# An antibody Fv at the helical face of a DUF2007 protein

The starting design was an antibody Fv that rested its three heavy-chain binding loops against the helices of a DUF2007 domain-containing protein from Chloroflexota. All structures here were generated computationally, and the effects on binding were predicted from them rather than measured.

Target sequence: MSWTYLITAPDQLIAEMWSELLSSYGVRARVRAGDTQSFLGVSAYPCRILVDEDDVDRAQELMKSELGVEFSDEP

Starting design: VH: QVQLVQSGAEVKKPGASVKVSCKASGYNFKFHFVHWVRQAPGQGLEWMGWILPLYGKTNYAQKVQGRVTMTADTSTSTAYMDLRSLRSDDTAVYYCARYKFGLSLDVWGQGTTVTVSS VL: DIVMTQTPLSLSVTPGQPASISCKSSQSLLSSVGKNKLYWYLQKPGQPPQLLIYEASNRASGVPDRFSGSGSGTDFTLKISRVEAEDVGIYYCMQNLQLPLTFGQGTKVEIK

Modelled complex:
């Protein structure tokens, strides 16, 4: 229901690939292409991936187990 | 166990083509880039390009642009590198390698020797 | 293209003694998120390269702690605190900041 931040991918290609992985396991994901700051039109910058807040833990486990991506859990 | 197993050695004449295979196991093949790197006898390592199997998207080194085609078959978890119009200076060991975020090229195939001689 | 320059190109080392290899890049390898995109590989005779160090200073899994990497920006160093017979081979640095991926010329390490 509520979209929350999961991870930032280094570019749009990686973001789309990671969101496709999550979708293949039934986790809905949204990709938000870079912030408005792209600092006057600098392209090819990080994309955020958002998931339902109820799916965050499952999404993190899938990203870790399938891709080896690590997440910081520091409070 | 993550493993990349490549096809066997090839001997070719100038002008011919070669297609090297790289069969992956132990990981989710379609979600990882596969890079190709070659090494001429007694020389260093030269990057040739990558493929992302999920979409079939590729990026080729400029030196081989126009002569190389990289493909992937996700149903067999196999990547292929096809090099055409071979020249004697294409004689090298050709490696496939898996890209993993953070680690870069962390697992390499055993290499495929391609010899191009008159 | 980012040019990677290794020195020395050859080392002959008495067993048990330290070794040090320098790698310099033609431009900074520091990414926008503060990671040095510099990697060290060892290619033992007759084998493919194997990853030793990722992101300048982190040992890959299974790599002995006698291997250490350091440096930032354009200047990087691989150190072997006590060279053993199994460490013989050619060491390469590689950058993964931008395409094409580029490697140093290699440093051949031999035992005296």
């Amino acid at each position: 229901m509520s979209w929350t931040y999961l991870i930032t991918a280094p570019d749009q290609l990686i973001a789309e690939m990671w969101s496709e992985l999550l979708s293949s396991y039934g986790v809905r994901a949204r990709v938000r292409a870079g912030d408005t700051q792209s600092f006057l039109g600098v392209s090819a910058y990080p994309c955020r991936i958002l998931v339902d807040e109820d799916d965050v833990d499952r999404a993190q486990e899938l990203m870790k187990s399938e891709l080896g991506v690590e997440f910081s859990d520091e409070p | 166990q993550v493993q990349l197993v490549q096809s066997g050695a090839e001997v070719k004449k100038p002008g011919a083509s070669v297609k090297v295979s790289c069969k992956a196991s132990g990981y989710n093949f379609k979600f990882h880039f596969v890079h190709w790197v070659r090494q001429a006898p007694g020389q260093g390592l030269e990057w040739m390009g990558w493929i992302l199997p999920l979409y079939g998207k590729t990026n080729y080194a400029q030196k081989v642009q126009g002569r190389v085609t990289m493909t992937a078959d996700t149903s067999t978890s196999t990547a292929y590198m096809d090099l055409r119009s071979l020249r004697s200076d294409d004689t090298a060991v050709y490696y496939c390698a898996r890209y993993k975020f953070g680690l870069s090229l962390d697992v390499w195939g055993q290499g495929t020797t391609v010899t191009v001689s008159s | 293209d980012i040019v990677m320059t290794q020195t020395p190109l050859s080392l002959s080392v008495t067993p048990g003694q330290p070794a040090s290899i320098s790698c310099k890049s033609s431009q900074s390898l520091l990414s926008s998120v503060g990671k040095n995109k510099l990697y060290w590989y060892l290619q033992k005779p007759g084998q493919p390269p194997q990853l030793l160090i990722y992101e300048a200073s982190n040992r890959a899994s299974g790599v002995p702690d006698r291997f250490s990497g350091s440096g930032s920006g354009t200047d990087f160093t691989l150190k072997i605190s006590r060279v053993e017979a199994e460490d013989v081979g050619i060491y390469y640095c590689m950058q993964n900041l931008q395409l094409p991926l580029t490697f140093g010329q290699g440093t051949k390490v031999e035992i005296k």

The prefixes H: and L: mark the binder's heavy and light chains, target residues have no prefix, and numbering runs sequentially along each chain.

In the first heavy loop, H:Phe31 lay against Met17, Glu20 and Leu21, and H:Phe33 against Leu13 and Ile14. From the second, H:Leu52, H:Leu54, H:Tyr55 and H:Lys57 covered the same helix between Leu13 and Glu20. The third placed H:Phe101 on Trp18 and H:Lys100 on Leu67 and Gly68, where another helix gave way to a loop. Each new design was built from, and compared with, the best so far: the working design.

## The first and second heavy loops

The first design changed H:phenylalanine 31 to histidine and came out far behind in the prediction. The phenyl ring had covered Met17, Glu20 and Leu21, whereas the variant could not be placed reliably on the target. A smaller, more polar ring was probably a poor partner for the greasy methionine and leucine.

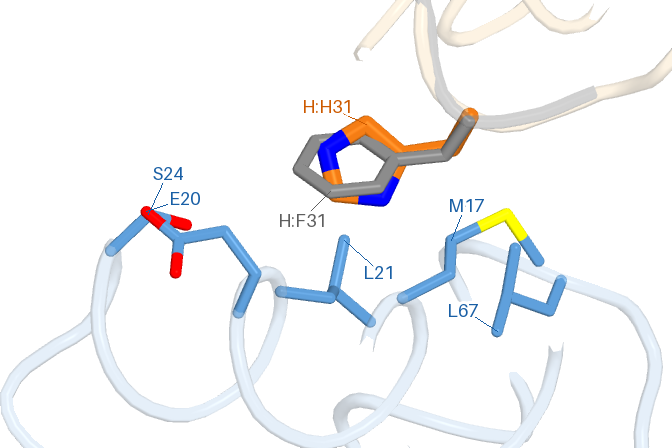
H:Phe31 (gray) changed to histidine (orange), overlaid on the earlier pose, with target residues including Met17, Glu20 and Leu21 in blue. These views use one predicted model apiece and draw its polar contacts as dashes; some don't hold up in repeat predictions, and the text doesn't count them.

Changing H:tyrosine 55 to glutamate also ranked much lower. Tyrosine had leaned on Leu13 and Met17 while hydrogen bonding to the Glu16 backbone. No dependable binding arrangement emerged with glutamate, which removed the ring and would have brought negative charge toward Glu16 and Glu20. Either could have hurt.

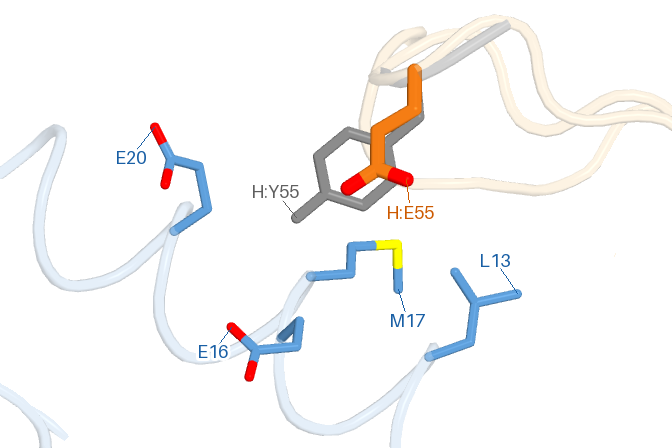
H:Tyr55 changed to glutamate, overlaid on the earlier pose beside Leu13, Glu16, Met17 and Glu20.

With H:histidine 32 changed to asparagine, the modelled interaction got stronger. Histidine had only grazed Glu66 and Leu67, but asparagine hydrogen bonded to the Glu66 backbone. H:Lys100 gained a bond to that backbone too, while H:Leu52 lost touch with Leu13. Helix ends often expose backbone carbonyls, which a compact amide may suit. This became the working design.

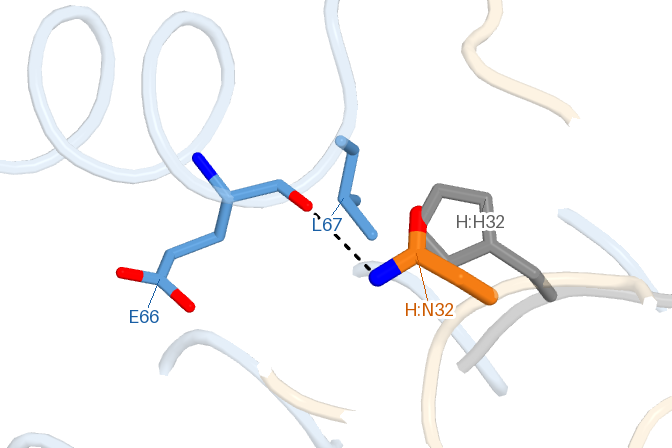
H:His32 changed to asparagine, beside Glu66 and Leu67.

The next design returned H:asparagine 32 to histidine and changed L:asparagine 36 to aspartate; it ranked lower. This time histidine kept the Glu66 bond and touched Leu67, so that bond alone seemed insufficient. H:Lys100 lost its own bond to Glu66, and H:Tyr55 let go of Glu16 and Met17. Position L:36 had no lasting target contact in either form. Undoing the earlier gain could explain the result, though the aspartate may have contributed. Neither change was kept.

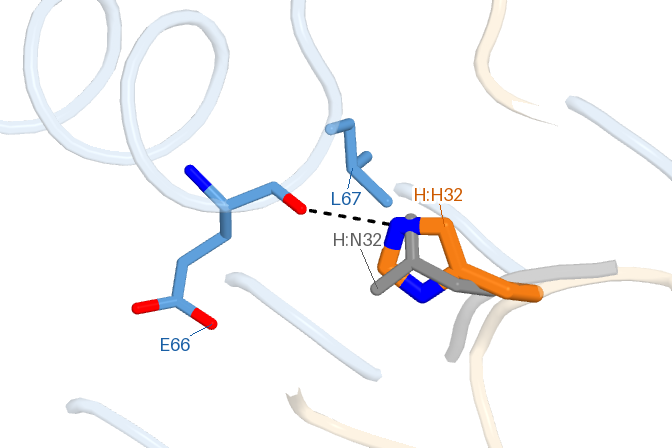
H:Asn32 changed to histidine, with Glu66 and Leu67.

Changing H:phenylalanine 33 to methionine was predicted to be very harmful. The ring had rested on Ile14, and without it the binder's placement became uncertain. Methionine is also hydrophobic, which suggested that a flat, rigid shape mattered here.

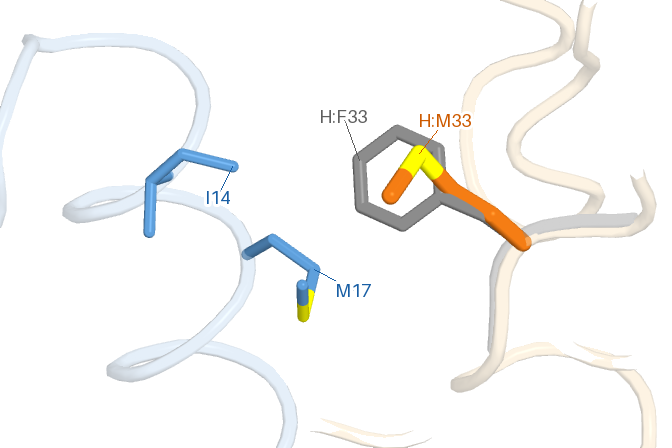
H:Phe33 changed to methionine, overlaid on the earlier pose near Ile14 and Met17.

## The third light loop

A change of L:asparagine 96 to aspartate left the ranking about level and was not retained. Neither of these similarly sized residues engaged the target consistently, so the added charge apparently had little to disturb.

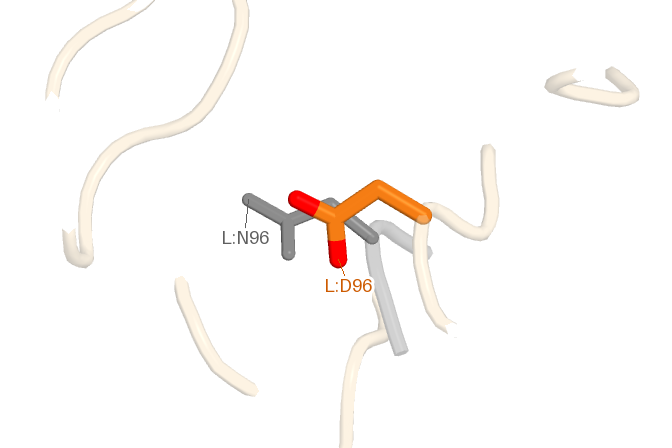
L:Asn96 changed to aspartate, with no target residue close enough to draw.

Pairing L:asparagine 96 to aspartate with L:leucine 99 to aspartate came out ahead in the prediction, and both entered the working design. Neither position held a stable target contact before or after, so the contacts did not explain the gain. Since L:Asp96 alone had been neutral, the comparison pointed to L:Asp99, by itself or together with its neighbour.

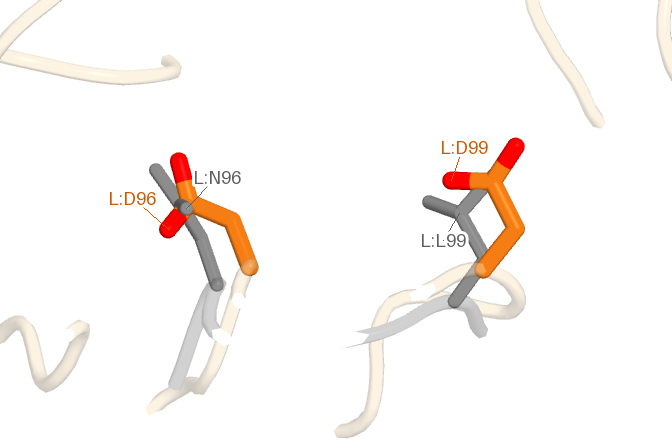
L:Asn96 and L:Leu99 each changed to aspartate, with no target residue near enough to show.

## Around Leu13, Ile14 and Met17

The modelled interaction got much weaker on changing H:tyrosine 55 to alanine. Tyrosine had touched Leu13, Glu16 and Met17 and bonded to the Glu16 backbone; the alanine variant found no convincing fit. Because alanine is uncharged, losing the ring and its hydroxyl was the simplest explanation covering both this design and the glutamate one.

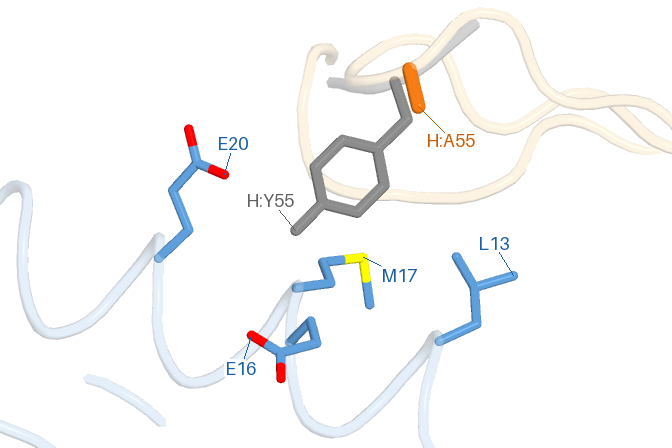
H:Tyr55 changed to alanine, beside Leu13, Glu16, Met17 and Glu20.

Changing H:leucine 52 to methionine ranked far lower. Leucine had touched Met17, and the longer methionine reached Leu13 as well. Around it, H:Phe33 gained contact with Met17, but H:Phe31 and H:Phe101 lost theirs, and H:Lys100 lost a bond it had by then formed to the Ser65 backbone. The extra reach may have upset the way several side chains shared Met17.

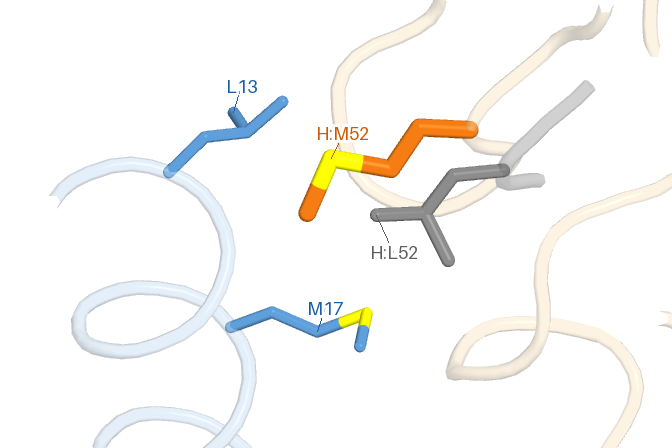
H:Leu52 changed to methionine, with Leu13 and Met17.

A design changing H:phenylalanine 33 to leucine fell far behind in the prediction. With the ring on Ile14 gone, the model again offered no trustworthy complex. Branched leucine and flexible methionine had both fared badly, strengthening the inference that this spot needed a broad aromatic face.

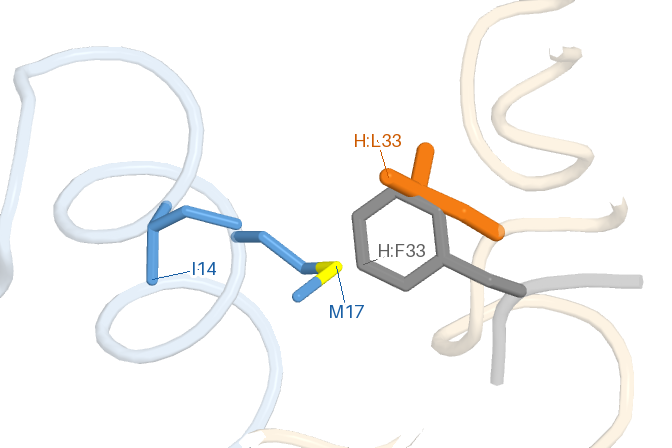
H:Phe33 changed to leucine, near Ile14 and Met17.

## The Leu21 patch and the helix end at Leu67

Together, H:phenylalanine 31 to tyrosine and H:lysine 100 to tyrosine were predicted to be strongly harmful. Phenylalanine had covered Met17, Glu20 and Leu21, while lysine had lain along Leu67 and Gly68 and bonded to the Ser65 backbone. The variant's position was too uncertain to read new contacts, and neither change could be blamed individually.

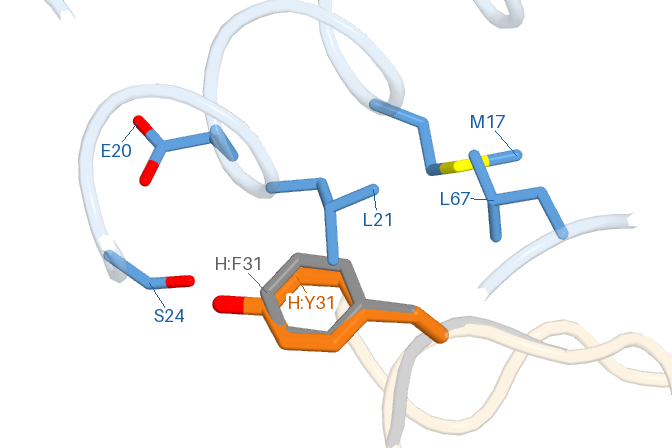
H:Phe31 changed to tyrosine, overlaid on the earlier pose near Met17, Glu20 and Leu21.

Changing H:lysine 100 to leucine ranked higher and was carried forward. Leucine gave up the Ser65 bond but stayed against Leu67 and Gly68, suggesting that lysine's hydrocarbon stem had been its useful part. Elsewhere, L:Lys35 gained a salt bridge to Glu70, which may have helped, although L:Glu55 also came close to that like charge.

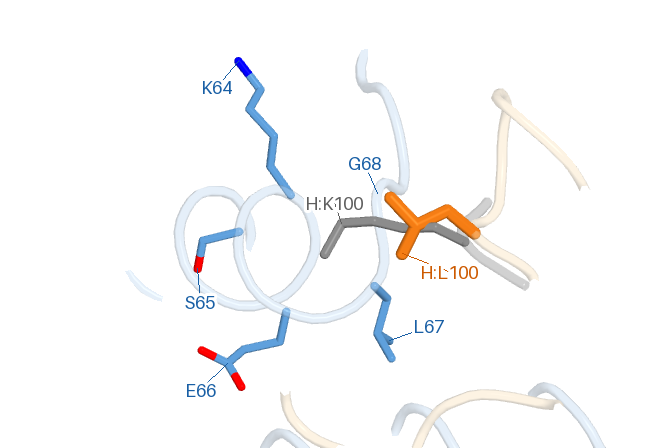
H:Lys100 changed to leucine, beside the target stretch from Lys64 to Gly68.

Taking H:leucine 100 to tyrosine weakened the modelled interaction. Tyrosine kept the Leu67 and Gly68 contacts, added Glu66, and hydrogen bonded to the backbones of Ser65 and Gly68. However, H:Phe101 no longer rested on Leu67, and Glu70 parted from both L:Lys35 and L:Glu55. The bulky ring seemed to gain its contacts at its neighbours' expense, and leucine stayed.

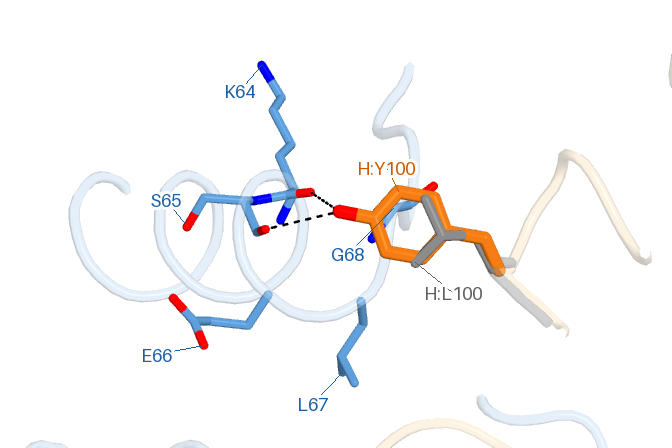
H:Leu100 changed to tyrosine, alongside target residues Lys64 through Gly68.

The design changing H:phenylalanine 31 to tryptophan came out behind in the prediction. The larger ring still covered Met17, Glu20 and Leu21 and extended to Ser24. Meanwhile, H:Tyr55 traded its Glu16 backbone bond for one to Glu20, and the Glu70 salt bridge disappeared. Making room for tryptophan may have shifted the binder across the site.

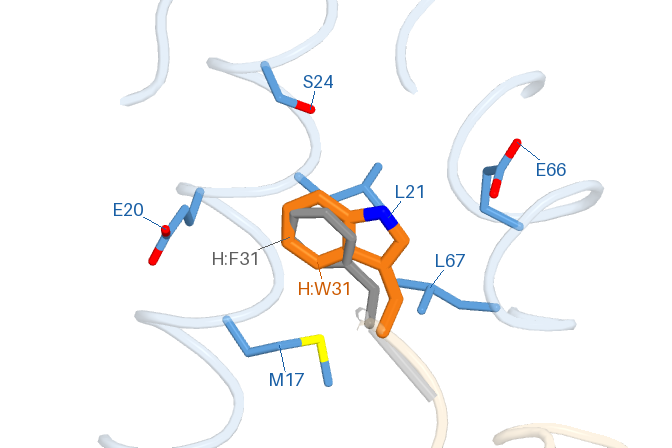
H:Phe31 changed to tryptophan, with target residues including Met17, Glu20, Leu21 and Ser24.

## The turns of the second and third heavy loops

Changing H:glycine 56 to aspartate was predicted to be harmless but no real help, so glycine remained. Neither residue made a persistent target contact. Next door, H:Tyr55 gained a hydrogen bond to the Met17 backbone, with no evident benefit.

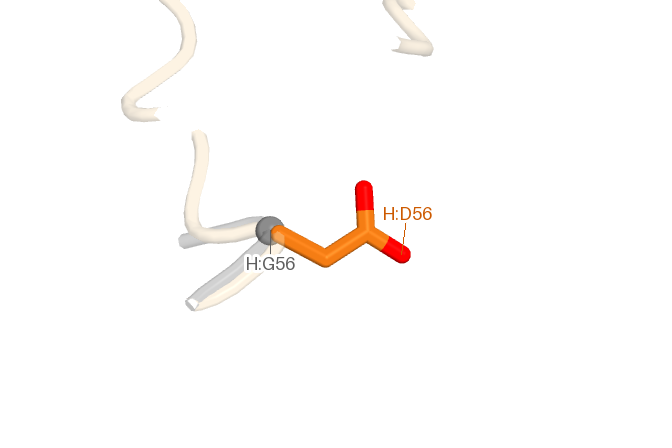
H:Gly56 changed to aspartate, with no target residue within drawing range.

A design combining H:phenylalanine 101 to glutamine with H:glycine 102 to serine ranked lower. Phenylalanine had nestled among Ile14, Met17, Trp18, Leu67 and Val69, with a backbone-to-backbone hydrogen bond to Leu67; glutamine kept only Trp18. Glycine had skimmed Gly68, whereas serine touched Glu70. L:Tyr54 gained a hydrogen bond to Glu70, but the salt bridge and the H:Tyr55 bond to Glu16 were lost. Removing a ring from so hydrophobic a cluster was a plausible cause, though the two changes were never separated.

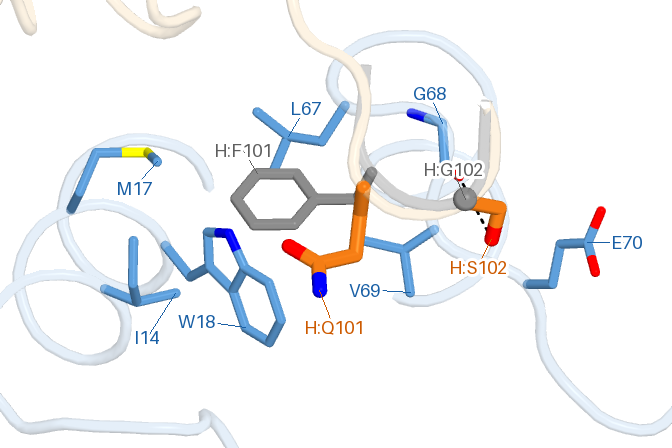
H:Phe101 changed to glutamine and H:Gly102 to serine, near Ile14, Met17, Trp18 and Leu67 through Glu70.

## What this surface wants from a binder

The best design overall was the one that introduced H:Leu100 alongside H:Asn32, L:Asp96 and L:Asp99. It ranked far above the start, and its interface was predicted with confidence.

Final design: VH: QVQLVQSGAEVKKPGASVKVSCKASGYNFKFNFVHWVRQAPGQGLEWMGWILPLYGKTNYAQKVQGRVTMTADTSTSTAYMDLRSLRSDDTAVYYCARYLFGLSLDVWGQGTTVTVSS VL: DIVMTQTPLSLSVTPGQPASISCKSSQSLLSSVGKNKLYWYLQKPGQPPQLLIYEASNRASGVPDRFSGSGSGTDFTLKISRVEAEDVGIYYCMQDLQDPLTFGQGTKVEIK

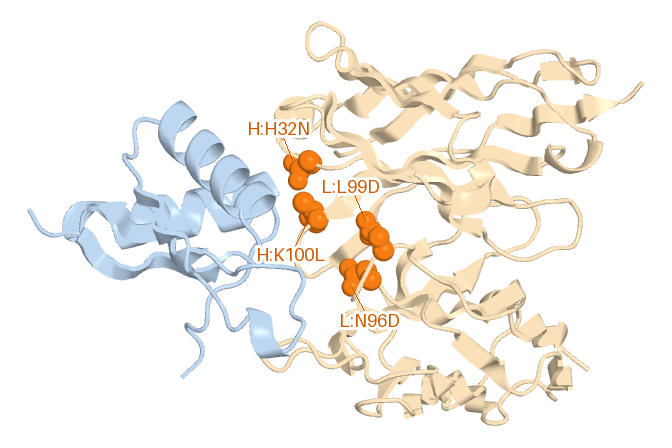
The whole final complex, with the target pale blue, the binder pale orange and side chains that differ from the start as orange spheres.

The predictions favored closely fitted hydrophobic side chains around Met17: phenylalanine at H:31 reaching Leu21, phenylalanine at H:33 on Ile14, leucine at H:52, and tyrosine at H:55 supplying both a ring and a bond to the target backbone. H:Phe101 linked this helix to Leu67 and Val69, although it was tested only in a paired change.

At the helix end, they favored a compact asparagine at H:32 for the Glu66 backbone, and leucine over lysine or tyrosine at H:100. The aspartate pair at L:96 and L:99 was also preferred, without a visible contact to explain it.

They went against removing the rings at H:33 and H:55, putting histidine or tryptophan at H:31, and lengthening H:52 to methionine. Side chains that reached more of the target repeatedly ranked lower while contacts elsewhere slipped, so the predictions favored preserving the fit of the whole interface over extending any one residue's reach.